# A nanobody against the helix and loop surface of RsmD

The nanobody covers a patch of helices and neighbouring loops on the clostridial 16S rRNA (guanine(966)-N(2))-methyltransferase RsmD. The patch has a largely nonpolar centre, bordered by lysines and by an acidic loop.

Target sequence: MRIIGGKHKGRKLRSFDGTDVRPTSDRAREALFNIFQTKIFGCDFYDGFCGSGAVGIEALSRGANVVMTDISPLSVKLTNENLAMIAEKAEVAESDCLKYLSNTKKRFDIIFLDPPYATDLGKKALAVVSCRGLLKEGGFAIFESDKEYVEAFDEIAFIRSRKYGKAIFNIYGKK

Starting nanobody: DVQLVESGGGLVQPGGSLRLSCAASESLLNIIVVAWYRQGPGEQRELVAVILLDGSTAYADSVKGRFTISRDNAKNMVYLLMSNLRPEDTAVYYCNRSSKYPWGQGTQVTVSS

Residues are numbered sequentially along each chain, without an antibody numbering scheme. All structures, and all effects of a replacement on binding, are computed rather than measured.

At the start, CDR1 rests on target Ala127, Glu151 and Phe153, while CDR2 meets target Lys123, Lys124 and Ala127. CDR3 lies against target Asp154 and Glu155. The framework takes part too: binder Tyr37 hydrogen-bonds to the backbone of target Cys131, binder Leu47 lies across the helices, and binder Asp61 forms a salt bridge with target Lys99.

## 1. Ser99 to Thr

Binder Ser99, in CDR3, hydrogen-bonds to target Glu155 through both backbone and side chain. Replacing it with Thr is predicted to improve binding, and this mutant becomes the current lead. Thr keeps both bonds and also touches target Arg132, while binder Ala35 gains contact with target Cys131. The extra methyl group probably adds packing without sacrificing the hydroxyl.

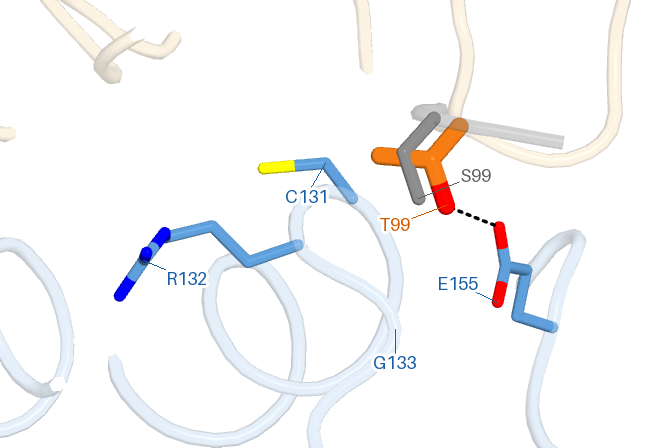
Binder Ser99 (gray) to Thr (orange), with target Cys131, Arg132, Gly133 and Glu155 in blue. Each close-up shows one of several predicted models, with close polar atoms joined by dashes; only those that persist from model to model count as bonds in the text.

## 2. Ser98 to Ala

Next door in CDR3, Ser98 touches target Cys131 and Glu155 and hydrogen-bonds to the latter. Ala here is predicted to be strongly deleterious, so Ser stays. The mutant still touches Glu155 but loses the hydrogen bond and the Cys131 contact. A new bond from binder Tyr101 to target Asp154 does not compensate, which suggests that the small hydroxyl side chain suits this spot closely.

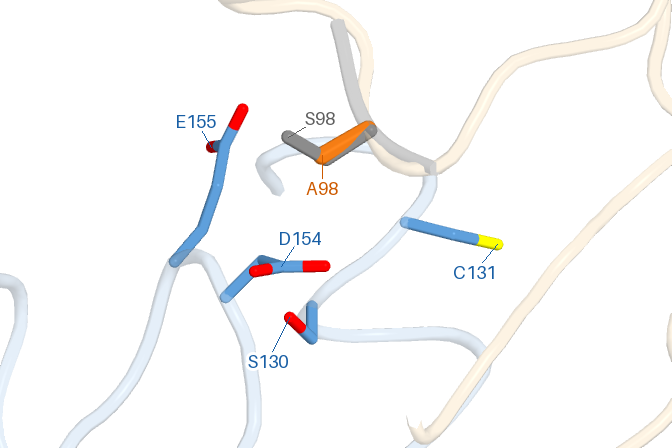
Binder Ser98 to Ala, beside target Ser130, Cys131, Asp154 and Glu155.

## 3. Tyr101 to Gly

This replacement removes a CDR3 ring that rests against target Asp154. It is predicted to impair binding severely and is dropped. The mutant has no reliably modelled pose, so its contacts cannot be read. Either the lost packing or the extra backbone freedom of glycine could be responsible.

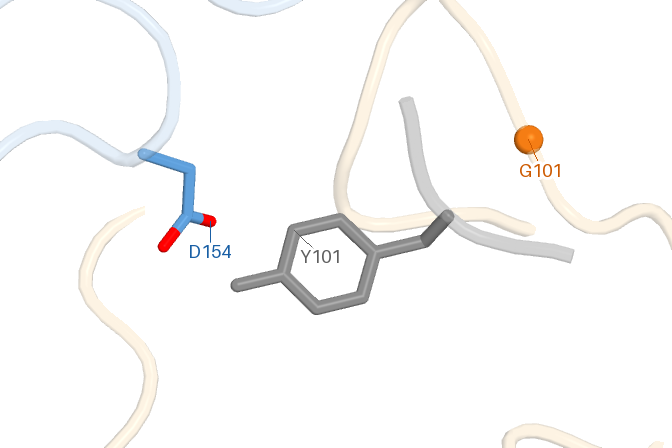
Binder Tyr101 to Gly, laid onto the current lead's pose near target Asp154.

## 4. Leu52 to Phe

Binder Leu52, in CDR2, sits against target Ala127 on a helix. With Phe in its place, predicted binding is much poorer, and the current lead stands. The model cannot place this mutant on the target with confidence. A rigid aromatic ring may be too bulky so close to the helix.

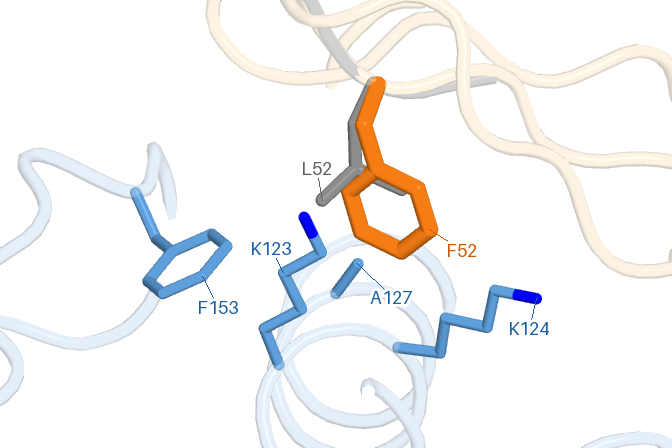
Binder Leu52 to Phe, overlaid on the current lead's pose with target Lys123, Lys124, Ala127 and Phe153.

## 5. Thr99 to Pro

Binder Thr99 touches target Arg132 and hydrogen-bonds to target Glu155. Pro is predicted to be neutral, and Thr is retained. The ring gives up the Glu155 bonds but lies against target Cys131 and Arg132. Binder Val33 and Val50 also reach Cys131, while binder Ser98 loses it. Added packing plausibly offsets the missing hydrogen bonds.

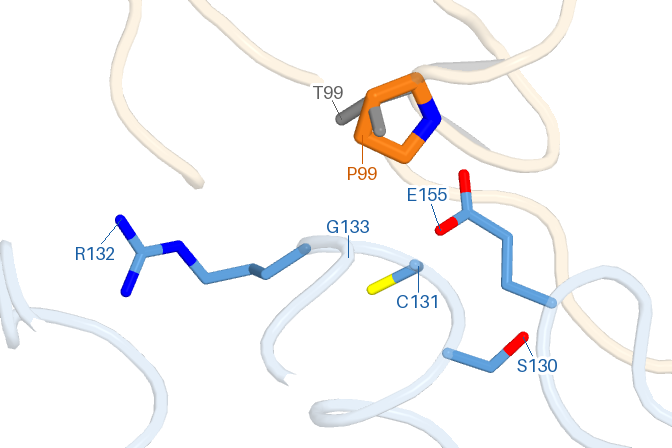
Binder Thr99 to Pro, among target Cys131, Arg132, Gly133 and Glu155.

## 6. Leu52 to Ile

Here binder Leu52, the neighbour of target Ala127, is exchanged for its isomer. The replacement is predicted to be highly deleterious and is not kept. No dependable pose emerges to explain why. Since Ile matches Leu in size but branches closer to the backbone, this result and the Phe mutant suggest that shape matters here as well as hydrophobicity.

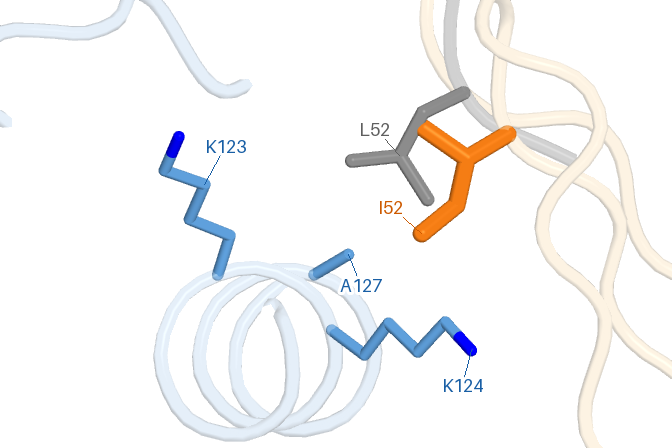
Binder Leu52 to Ile, with target Lys123, Lys124 and Ala127.

## 7. Tyr101 to Phe

Binder Tyr101, which leans on target Asp154, loses only its hydroxyl. Predicted binding is essentially unchanged, and Tyr remains. Phe keeps the Asp154 contact, although packing lapses between binder Ala35 and target Cys131 and between binder Arg97 and Asp154. The hydroxyl appears dispensable.

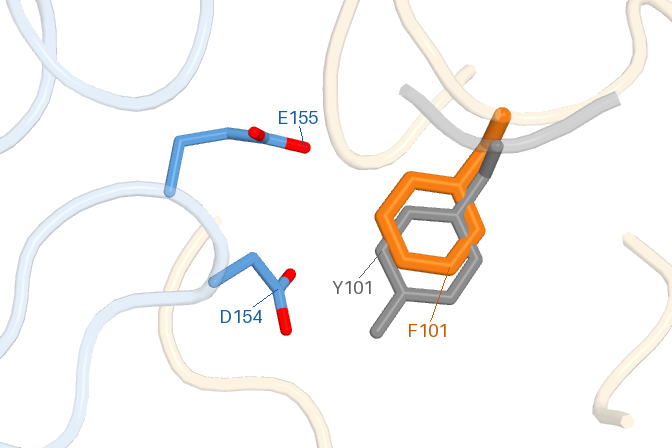
Binder Tyr101 to Phe, next to target Asp154 and Glu155.

## 8. Lys100 to Asn

In CDR3, Lys100 hydrogen-bonds to the backbone of target Asp154. It also touches target Glu155 and bonds to it through its own backbone. Asn is predicted to be beneficial and joins Thr99 in the current lead.

Asn lets go of Asp154, stays against Glu155 and bonds to it through the side chain. Binder Thr99 loses its Glu155 bonds, and binder Val33 gains contact with target Cys131. The shorter amide may let the loop settle more favorably, even though a positive charge is removed beside acidic residues.

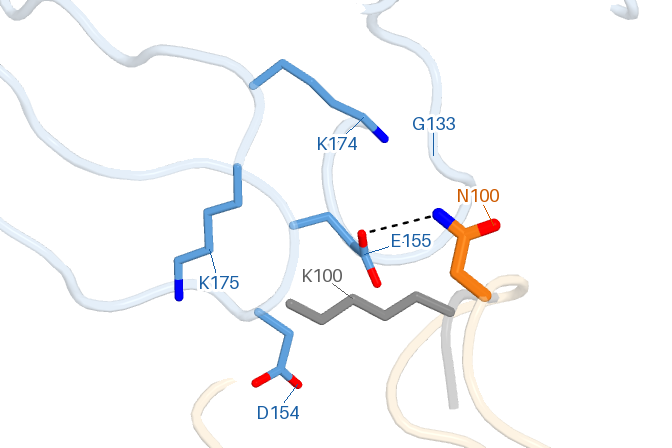
Binder Lys100 to Asn, with target Gly133, Asp154, Glu155, Lys174 and Lys175.

## 9. Val33 to Met

Val33 of CDR1 nestles among target Ala127, Cys131 and Phe153. Met is predicted to impair binding sharply, so Val stays. The mutant's placement is too uncertain for contacts to be assigned. A likely reading is that compact Val already fills this nonpolar space and a longer chain crowds it.

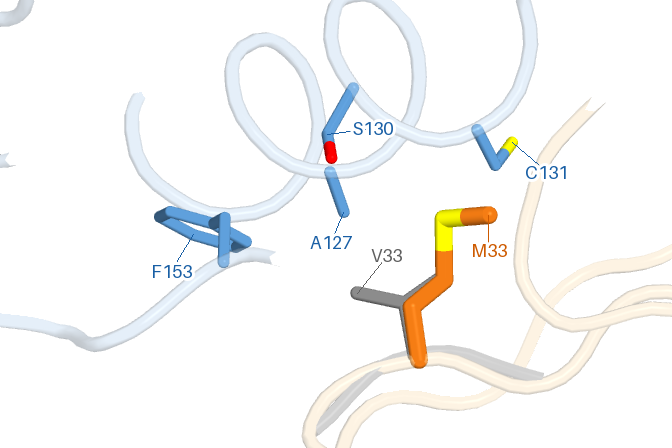
Binder Val33 to Met, laid onto the current lead's pose among target Ala127, Ser130, Cys131 and Phe153.

## 10. Thr99 to Gly

In the current lead, binder Thr99 touches target Arg132 and shares a backbone-to-backbone hydrogen bond with target Cys131. Gly is predicted to be strongly deleterious and is set aside. The backbone bond survives, but the Arg132 contact disappears, and binder Val33 and Ala35 both lose Cys131. The side chain seems to supply packing, and perhaps loop stiffness, that Pro can also provide but Gly cannot.

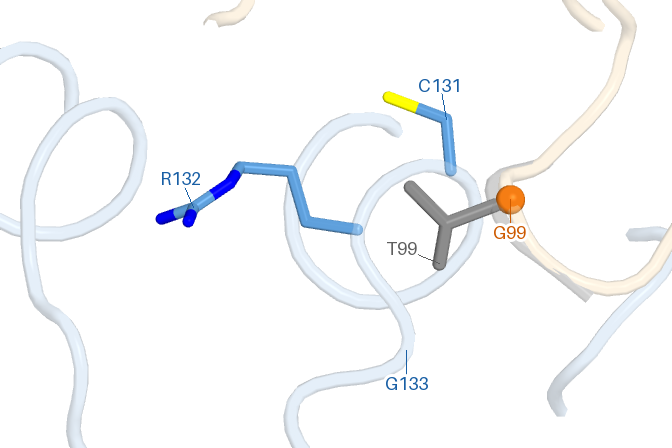
Binder Thr99 to Gly, beside target Cys131, Arg132 and Gly133.

## 11. Ala58 to Val

Ala58, in CDR2, has no consistent contact with the target. Replacing it with Val is predicted to improve binding, and the current lead now carries Val58, Thr99 and Asn100. Val reaches target Leu98, Lys124 and Val128, and binder Val50 gains contact with target Cys131. The added methyl groups probably fill a mostly nonpolar gap between the helices.

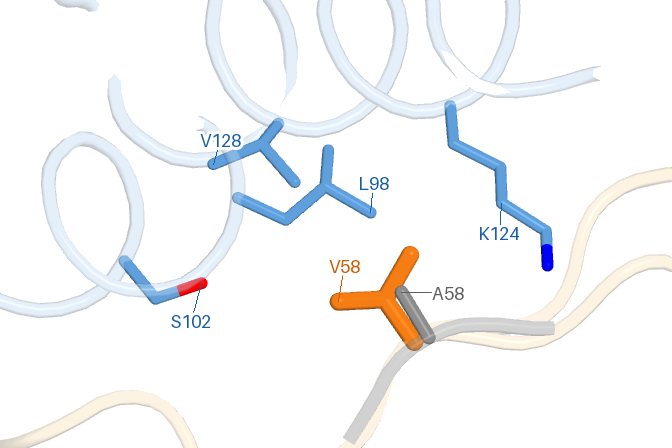
Binder Ala58 to Val, with target Leu98, Ser102, Lys124 and Val128.

## 12. Tyr101 to Thr

The ring of binder Tyr101, still against target Asp154, gives way to a small branched side chain. This is predicted to be neutral, leaving the current lead as it is. Thr only grazes target Glu155. Packing on Asp154 therefore looks unnecessary, making backbone flexibility the likelier explanation for the Gly result at this position.

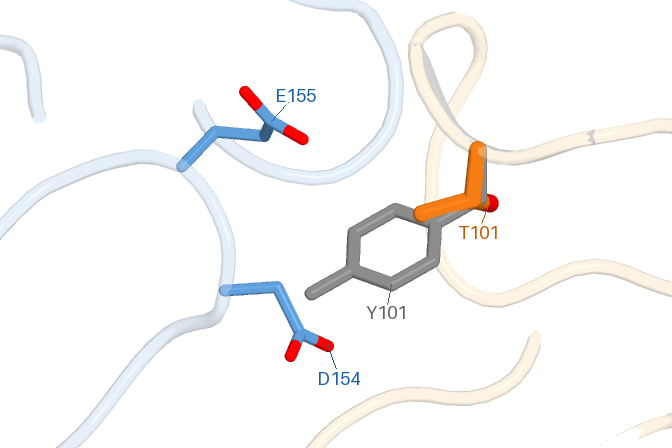
Binder Tyr101 to Thr, near target Asp154 and Glu155.

## 13. Ser98 to Arg

Binder Ser98 contacts target Cys131 and hydrogen-bonds to target Glu155. Arg is predicted to impair binding greatly and is not carried forward. It does form salt bridges with target Asp154 and Glu155, and it still touches Cys131. However, binder Asn100 no longer packs against Glu155, nor binder Tyr101 against Asp154. The long side chain may disturb the seating of CDR3 at a cost that charge pairing cannot repay.

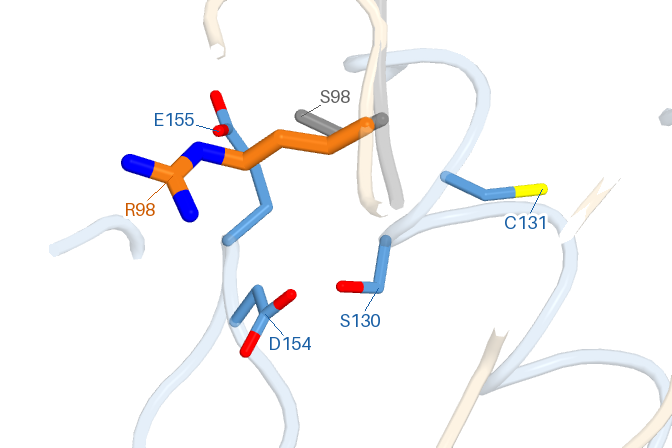
Binder Ser98 to Arg, among target Ser130, Cys131, Asp154 and Glu155.

## 14. Thr99 to Pro, alongside Val58 and Asn100

Binder Thr99 now hydrogen-bonds to the backbones of target Cys131 and Arg132 and rests against the latter. In this setting Pro is again predicted to be neutral, and Thr stays. The ring touches target Cys131, Arg132 and Gly133, while binder Ser98 loses its Cys131 contact. Close packing apparently can stand in for the hydrogen bonds.

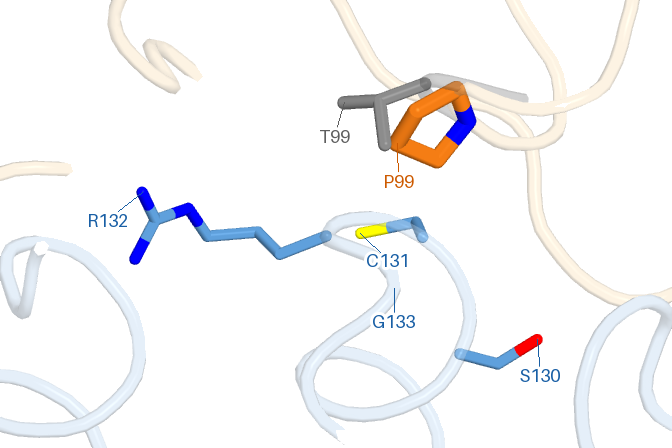
Binder Thr99 to Pro, with target Ser130, Cys131, Arg132 and Gly133.

## 15. Tyr101 to Arg

This replacement puts a positive charge where binder Tyr101 meets target Asp154. Predicted binding stays about the same, and Tyr is kept. Arg preserves the Asp154 contact and adds a salt bridge to target Glu155, but binder Asn100 loses its hydrogen bond to that residue. One interaction with the carboxylate seems to be traded for another.

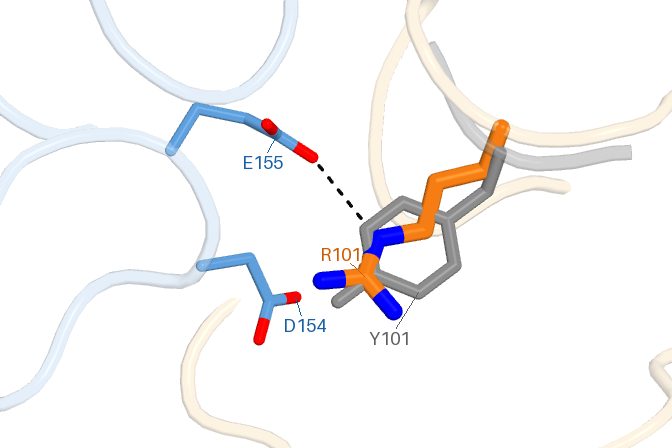
Binder Tyr101 to Arg, beside target Asp154 and Glu155.

## The best design and what the target wants

The best design combines Ala58 to Val, Ser99 to Thr and Lys100 to Asn. It is predicted to bind far better than the starting nanobody, and its interface is modelled with confidence.

Final sequence: DVQLVESGGGLVQPGGSLRLSCAASESLLNIIVVAWYRQGPGEQRELVAVILLDGSTVYADSVKGRFTISRDNAKNMVYLLMSNLRPEDTAVYYCNRSTNYPWGQGTQVTVSS

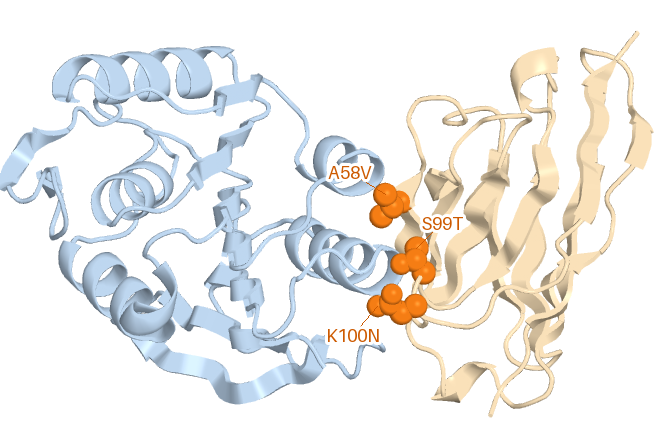
The final complex, with the target in pale blue, the binder in pale orange and the side chains that differ from the start as orange spheres.

The predictions favor closely fitted aliphatic side chains over the target's helices. Binder Val33 and Leu52 cover the area around target Ala127, and binder Val58 extends the packing to target Leu98 and Val128. Target Cys131 is a hub, contacted by all three CDRs and the framework. Around this centre, binder Asp54, Asp61 and Arg97 form salt bridges with target Lys123, Lys99 and Asp154 respectively, although no mutant tests their contribution.

In CDR3, the predictions favor a small hydrogen-bonding Ser at 98 and Asn at 100, both engaging target Glu155. Binder position 99 does best with Thr or Pro packed against target Arg132, while binder position 101 accepts Tyr, Phe, Thr or Arg.

They disfavor Gly at binder positions 99 and 101, Met at 33, Phe or Ile at 52, and Ala or Arg at 98. Extra salt bridges to the acidic loop bring no predicted gain in either Arg mutant, so on this surface a good fit appears to count for more than added charge.